The binder covers a patch of large ribosomal subunit protein uL11 made of a proline-rich loop and the helices beside it. Prolines and a methionine give this surface a largely nonpolar character, with a lysine at one side.

Target sequence: MAKKVQAYVKLQVAAGMANPSPPVGPALGQQGVNIMEFCKAFNARTESLEKGLPIPVVITVYADRSFTFVTKTPPAAVLLKKQQVSNQVPVNRTRIKWVK

The starting design is a 75-residue minibinder: PSPVERELDILERVVEHFKRDFEDKTIRKFFEPVLSYAYELLEQADDDEVELRRRLRRAIRSLEELIEEARRQNQ

Predicted starting complex, target first:
Amino acid sequence: MAKKVQAYVKLQVAAGMANPSPPVGPALGQQGVNIMEFCKAFNARTESLEKGLPIPVVITVYADRSFTFVTKTPPAAVLLKKQQVSNQVPVNRTRIKWVK
Amino acid sequence: PSPVERELDILERVVEHFKRDFEDKTIRKFFEPVLSYAYELLEQADDDEVELRRRLRRAIRSLEELIEEARRQNQ
């Protein structure tokens, strides 16, 4: 029997470090969700991950104010590409600041 | 209601949760982040929102008392 969805809350939360301050507290509190229960559950589920890794989470809030959530890992290609910063062309250009 | 008032309503509920479940030591790590949030919210409140600022200072005082009590128990 499917519960009726009231809202989806999409956040990025640091692994193992959810707490009731912004953005978690205000986003969930506006939906009537138990903020402390989410923080405990999220921190427990991400305990094995590197602390502080930004984790995308989608929280489904139901009409009876219960919730479920799924965590997503950042794509590995995004993490690797940030280290290598692709060269854009010089092109360039809009850039125009110094230049050219 | 102002955005500050909506967040204050949330803050007050969190503080009440801390008082009710103070014996659950796993929540005590949240006291200081929430205190910092309360101070930031107080800075956002307009000077002429006297009642709102009074509620914020009360919440801050409650959080400081919780933090002090938790520190005493660690001695």
């Amino acid at each position: 029997m499917a519960k009726k969805v009231q809202a989806y809350v999409k956040l990025q939360v640091a692994a193992g470090m959810a707490n009731p301050s912004p953005p978690v507290g205000p986003a969930l509190g506006q939906q009537g969700v138990n903020i402390m229960e989410f923080c405990k559950a999220f921190n427990a589920r991400t305990e094995s991950l590197e602390k502080g890794l930004p984790i995308p989470v989608v929280i489904t809030v139901y009409a009876d104010r219960s919730f479920t959530f799924v965590t997503k890992t950042p794509p590995a290609a995004v993490l690797l590409k940030k280290q290598q910063v692709s060269n854009q062309v010089p092109v360039n250009r809009t850039r125009i600041k110094w230049v050219k | 209601p102002s955005p500050v008032e909506r967040e204050l309503d949330i803050l007050e509920r969190v503080v009440e949760h801390f008082k009710r479940d103070f014996e659950d030591k796993t929540i005590r790590k949240f006291f200081e982040p929430v205190l910092s949030y309360a101070y930031e919210l107080l800075e956002q409140a307009d000077d002429d929102e006297v009642e709102l600022r009074r509620r914020l200072r009360r919440a801050i005082r409650s959080l400081e008392e919780l933090i002090e009590e938790a520190r005493r128990q660690n001695q």

Two binder helices and the loop between them face the target. They reach from the target's P26 and G29, across its loop at N19 to P22, to its helix bearing M36, C39 and K40. All structures here, and all verdicts on whether binding rises, falls or holds steady, are computed rather than measured. Each step makes one mutation in the working design, the best binder so far.

What happens with F18Y, in the binder's first helix? Computed binding goes down sharply, and F18 stays. The phenylalanine rests against the target's M36, whereas the tyrosine variant cannot be placed reliably on the target. The added hydroxyl may be hard to accommodate in this nonpolar spot.

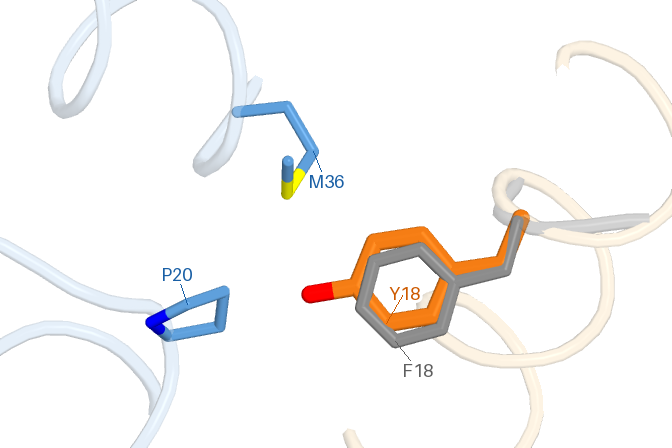
F18Y is laid onto the earlier design's pose, with the old side chain in gray, the new one in orange and target P20 and M36 in blue. In every panel, a dashed line is a polar contact in that particular model; a bond that most other predictions lack is treated as absent in the text.

How does P33H fare in the second helix? The predicted effect is strongly negative, so the proline remains. Binder P33 lies against N19 of the target loop, and with histidine the binding arrangement becomes uncertain. A larger, polar ring probably fits poorly where the compact proline sits.

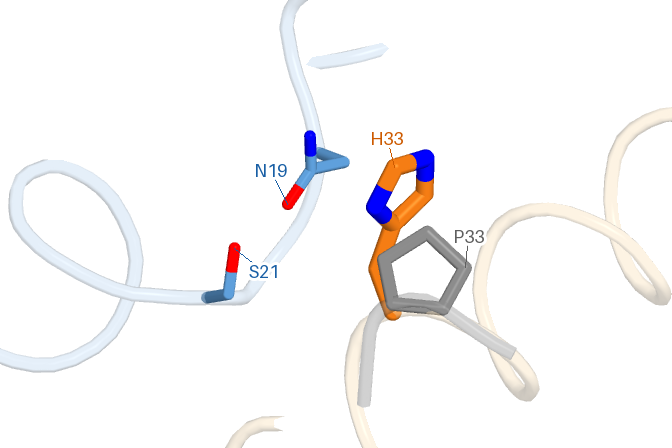
P33H is overlaid on the earlier pose, beside target N19 and S21.

What does H17A do in the first helix? It is expected to help, and A17 enters the working design. Histidine leans on the target's M36, while alanine only grazes it, and binder E7 also loses its contact with target P26. These reduced contacts do not explain the gain, though a small side chain may relieve crowding near the methionine.

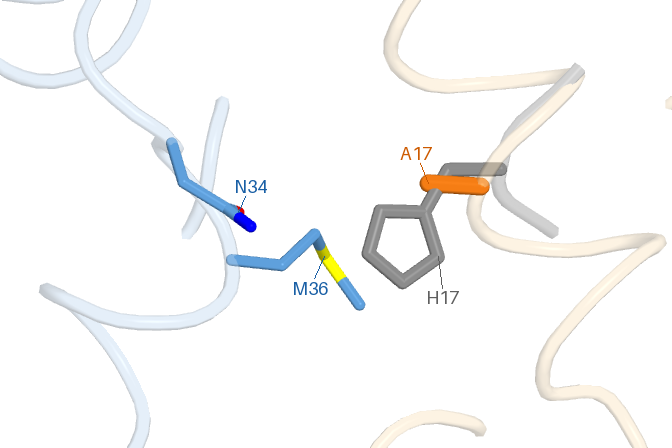
H17A is shown with target N34 and M36.

What is the effect of P33Q? Computed binding goes down, and the mutation is set aside. The proline's contact with target N19 gives way to a complex with no dependable geometry. Glutamine and histidine are both larger and more polar than proline, and either might also alter the local shape of the helix.

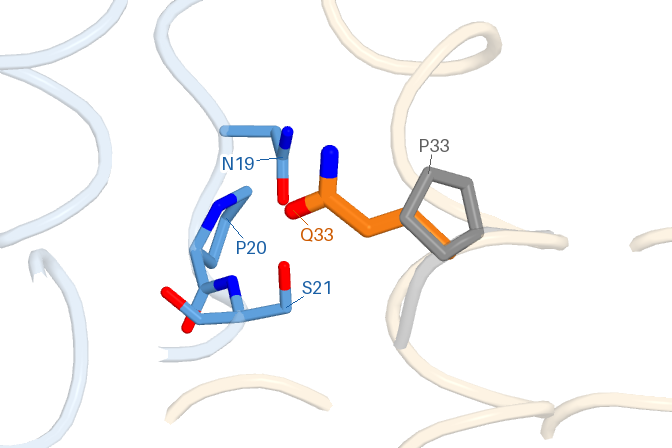
P33Q is superimposed on the earlier pose near target N19, P20 and S21.

Does D21E, in the first helix, make a difference? Computed binding goes up greatly, and E21 is carried forward alongside A17. Aspartate has no lasting contact with the target, but glutamate forms a salt bridge with the target's K40. Binder A17 also settles against target M36. The charge is unchanged, so the likely advantage is reach: one extra methylene brings the carboxylate to the lysine.

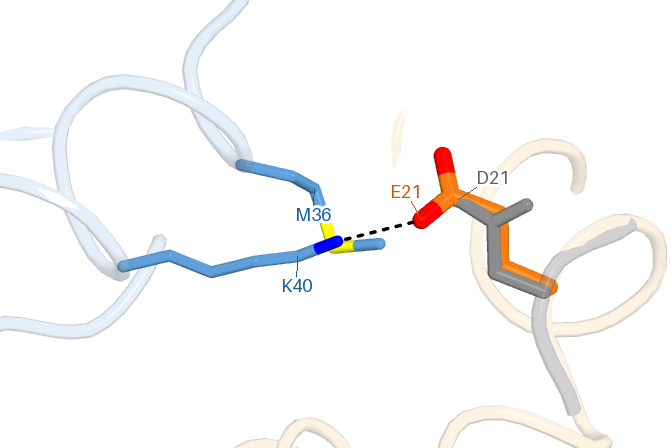
D21E appears with target M36 and K40.

How does the second helix take I27Y? The mutation is expected to hurt badly, and I27 is retained. Isoleucine is one of several binder side chains gathered around the target's M36. With tyrosine there is no trustworthy placement of the binder, perhaps because the long ring overfills that cluster.

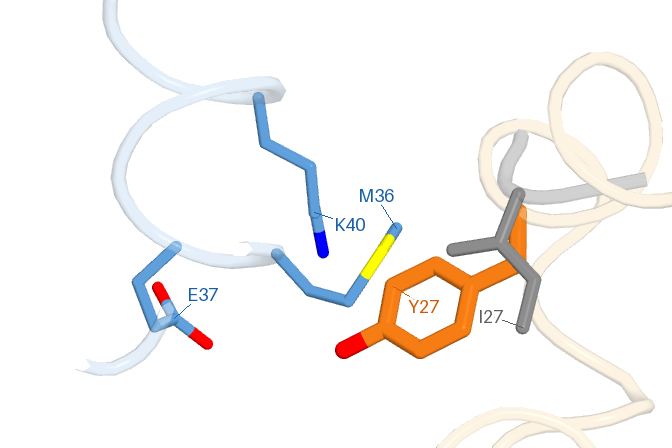
I27Y is drawn with target M36, E37 and K40.

What follows from V14M in the first helix? The predicted effect is large and negative, so V14 stays. Valine touches the target's P20, and methionine keeps that contact while extending to its I35. However, binder A17 loses target M36, and binder F18 loses a contact it has with target P20 in the working design. The longer side chain seems to gain its extra contact at its neighbors' expense.

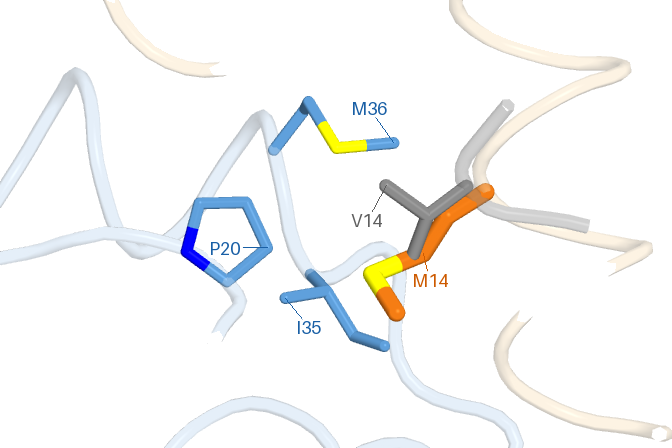
V14M is shown among target P20, I35 and M36.

What about T26D, early in the second helix? Computed binding falls steeply, and the threonine is kept. Binder T26 only brushes the target's K40, and aspartate makes no persistent target contact despite its complementary charge. So small a change in contacts does not account for the size of the loss.

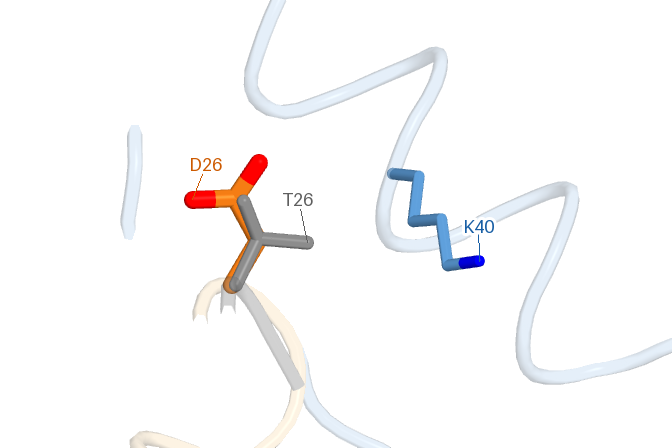
T26D appears with target K40.

How does D24V play out in the binder's connecting loop? It is expected to hurt a great deal and is not adopted. D24 makes a salt bridge with the target's K40, which valine cannot do, and the variant's position on the target is unresolved. The bridge from binder E21 apparently does not make this one dispensable, although aspartate may also help shape the loop.

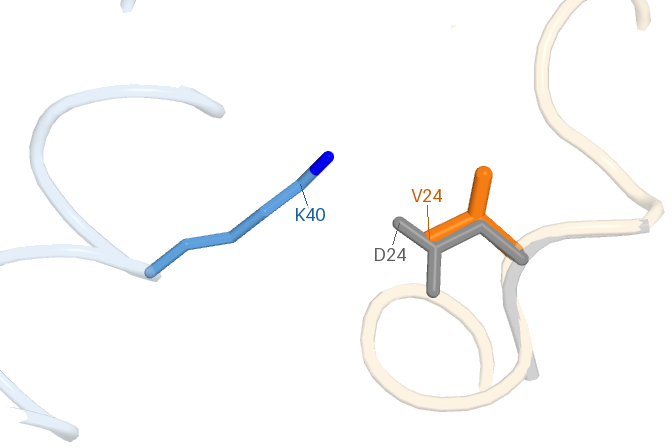
D24V is laid onto the earlier pose next to target K40.

What comes of V34E in the second helix? Computed binding goes far down, leaving V34 in place. Valine meets the target's P20, while the glutamate variant has no well-defined binding mode. A proline ring offers no partner for a charge, so burying a carboxylate there is probably costly.

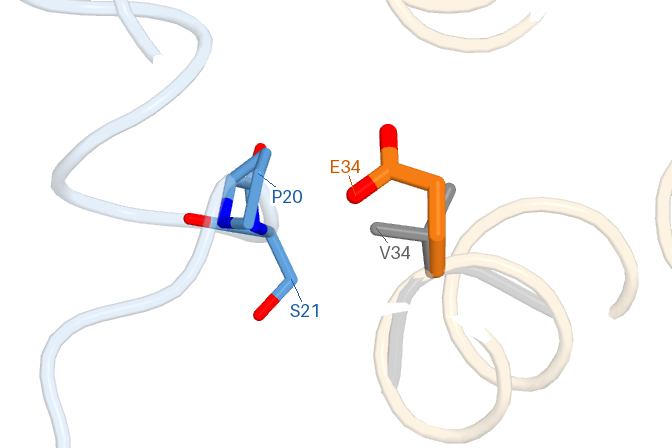
V34E is overlaid on the earlier pose with target P20 and S21.

Where does E21R lead? The predicted effect is strongly negative, and the working design keeps E21. The mutation removes the salt bridge to the target's K40, and no reliable complex emerges. Arginine has ample length, but its positive charge would tend to repel the lysine.

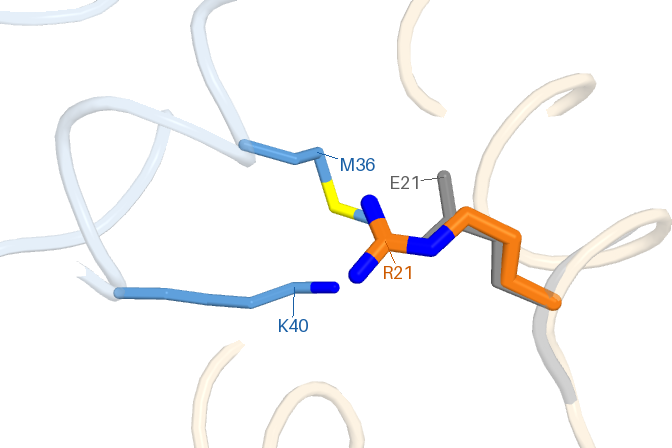
E21R is superimposed on the earlier pose beside target M36 and K40.

What does D24W do to the design? Computed binding drops heavily, so D24 remains. Tryptophan cannot reproduce the aspartate's ion pair with target K40, and how this variant would dock is unclear. Valine and tryptophan differ widely in size yet fare alike, which points to the missing carboxylate as the shared problem.

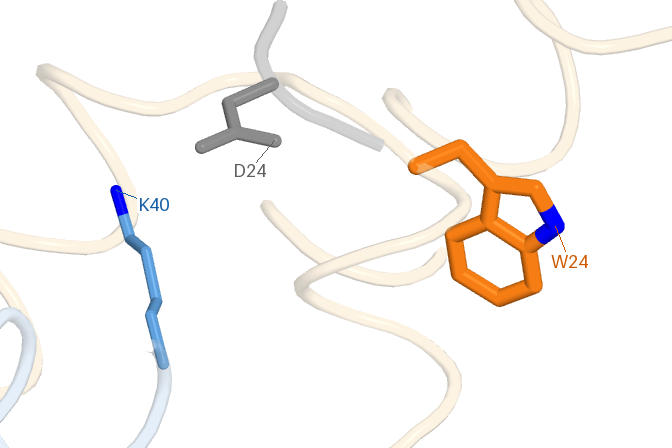
D24W is placed on the earlier pose near target K40.

How does F30Q fare in the second helix? It is expected to hurt severely, and F30 stays. The phenylalanine spans the target's loop and helix, touching N19, P20, M36 and C39. Glutamine leaves the binder without a convincing placement, presumably because a flexible polar chain cannot stand in for that broad nonpolar ring.

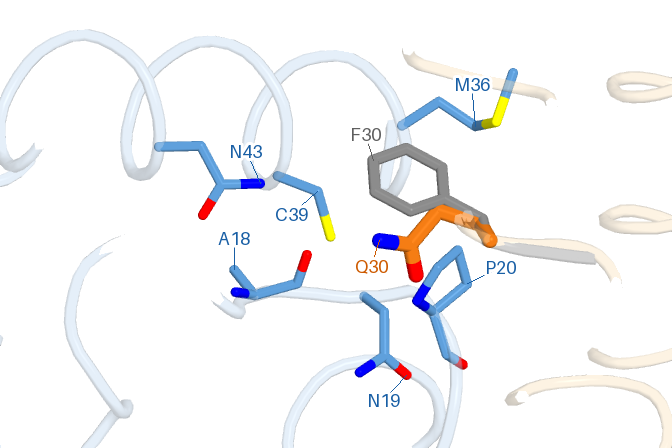
F30Q is laid onto the earlier pose among target residues including N19, P20, M36 and C39.

What happens with E21L? Computed binding goes down by a wide margin, and the mutation is dropped. Leucine cannot form the glutamate's salt bridge with target K40, and the modelled arrangement is doubtful. Taken with aspartate and arginine, this suggests that binder position 21 needs both a negative charge and enough length to deliver it.

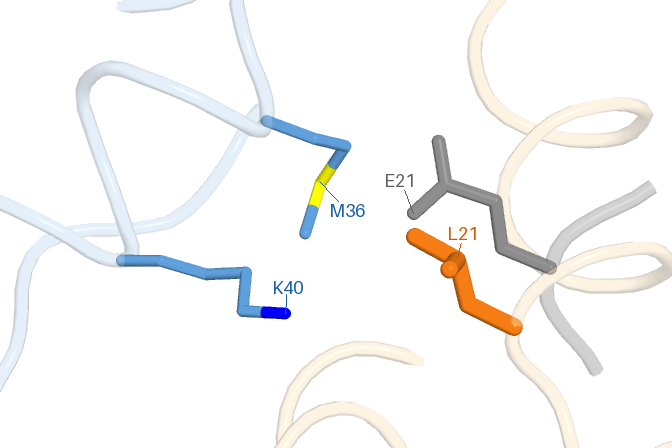
E21L is shown with target M36 and K40.

What is the result of F30S? The predicted effect is very negative, and F30 is again retained. Serine is too short to cover the ring's footprint on target N19, P20, M36 and C39, and no clear bound position is found. As with glutamine, the loss of nonpolar surface is the likely cause.

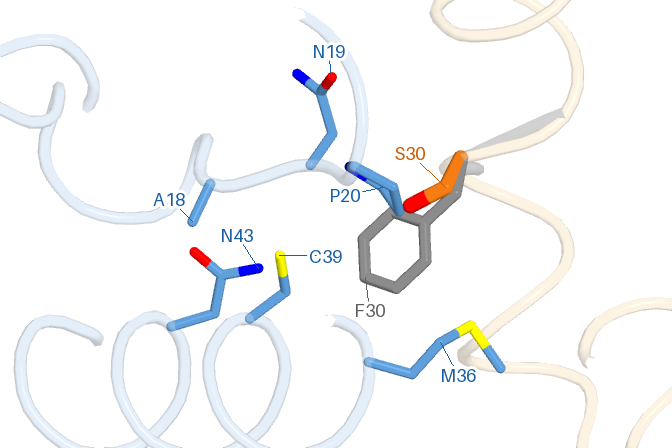
F30S is overlaid on the earlier pose, with target N19, P20, M36 and C39 among the residues drawn.

Does A17G change anything? Computed binding stays about level, and the working design keeps A17. Alanine sits against the target's M36, which glycine hardly reaches, while binder F30 picks up a contact with target K40. Direct packing from position 17 therefore seems to matter little, unless the new contact offsets its loss.

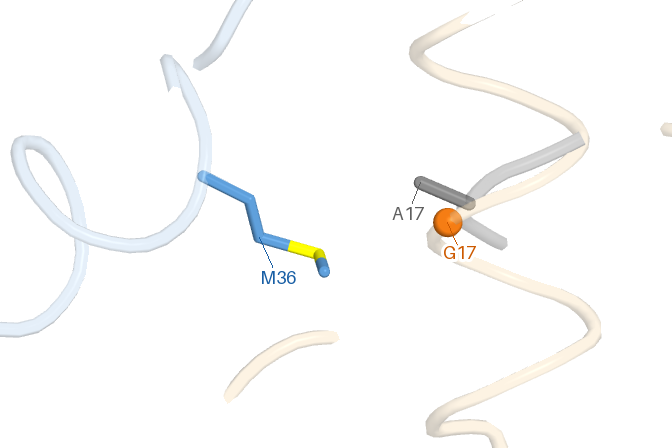
A17G appears beside target M36.

What does Y37W bring to the second helix? The predicted effect is strongly positive, and W37 joins the working design. Going into this step, tyrosine touches the target's S21 and P22. Tryptophan holds both and also reaches target P26, a contact that tyrosine makes in the starting design but has since lost. Aromatic faces pack well against proline rings, and the larger indole plausibly covers both prolines more fully.

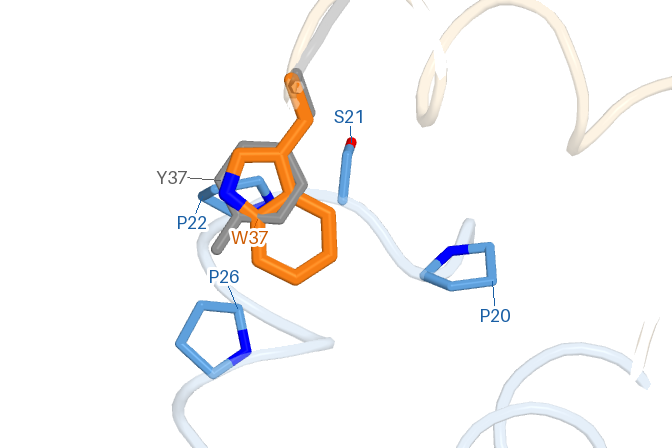
Y37W is drawn with target P20, S21, P22 and P26.

How does A17L turn out? Computed binding goes down markedly, and A17 stays. Leucine contacts the target's M36 just as alanine does, but binder F18 comes away from target P20. The large loss suggests that bulk here disturbs neighboring packing, which fits alanine outranking histidine and glycine being tolerated.

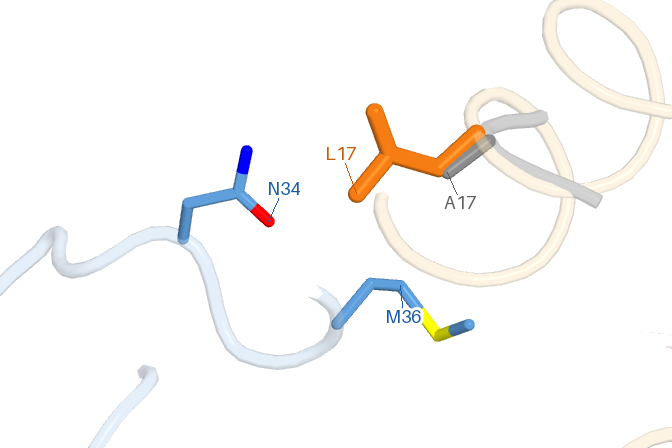
A17L is shown with target N34 and M36.

What is the effect of I10F in the first helix? It is expected to hurt, so I10 is kept. Isoleucine lies on the target's P26 and G29, and phenylalanine adds target Q30 to these. Meanwhile, binder R13 loses its hydrogen bond to the backbone of target G29. The wider contact apparently fails to repay that loss.

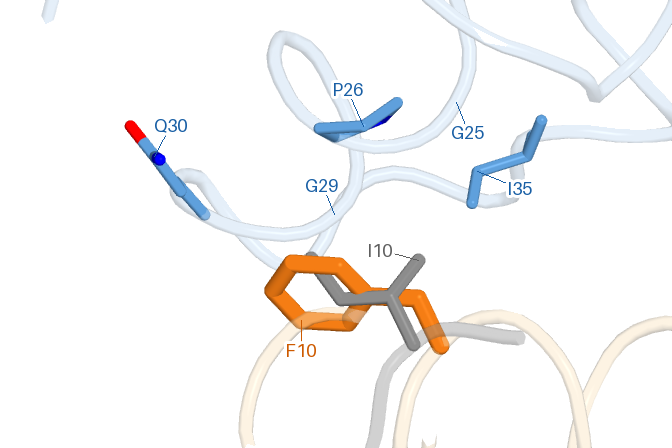
I10F appears with target G25, P26, G29, Q30 and I35.

The best design overall carries H17A, D21E and Y37W. Its computed binding is far above that of the start, and its interface is predicted with confidence.

Final sequence: PSPVERELDILERVVEAFKREFEDKTIRKFFEPVLSWAYELLEQADDDEVELRRRLRRAIRSLEELIEEARRQNQ

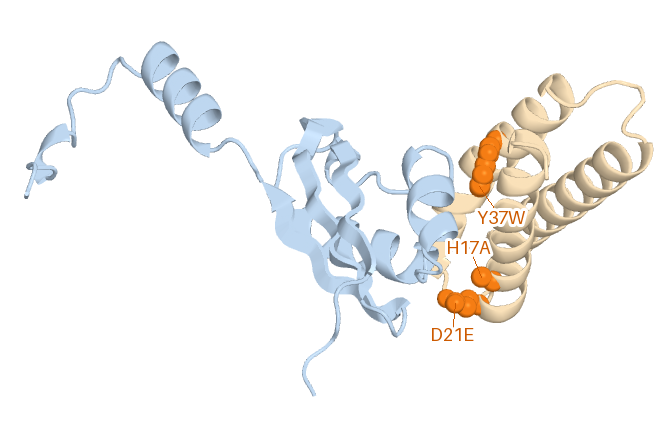
The whole final complex is shown with the target in pale blue, the binder in pale orange and the side chains that differ from the start as orange spheres.

For this target, the predictions favor a closely fitted nonpolar center around its P20 and M36. Binder F30 and F18 supply aromatic rings that touch both, while V14 and V34 meet the proline and I27 meets the methionine. Polar or charged replacements at binder positions 30 and 34 are best avoided, as are tyrosine at 18 or 27 and methionine at 14. Binder position 17 does best with a small residue, alanine or glycine, and position 33 prefers proline to the larger polar residues tried against target N19.

On one side of this center, the predictions favor two acidic binder residues paired with the target's K40: aspartate at 24 and the longer glutamate at 21. Placement matters, since another acid at binder position 26 is strongly disfavored. On the other side, they favor a broad tryptophan at binder position 37, across target S21, P22 and P26, and isoleucine at 10, with R13 hydrogen-bonded to the backbone of target G29. Added bulk is expected to help where it reaches more of the target without displacing its neighbors, and to hurt where it costs existing packing or a hydrogen bond.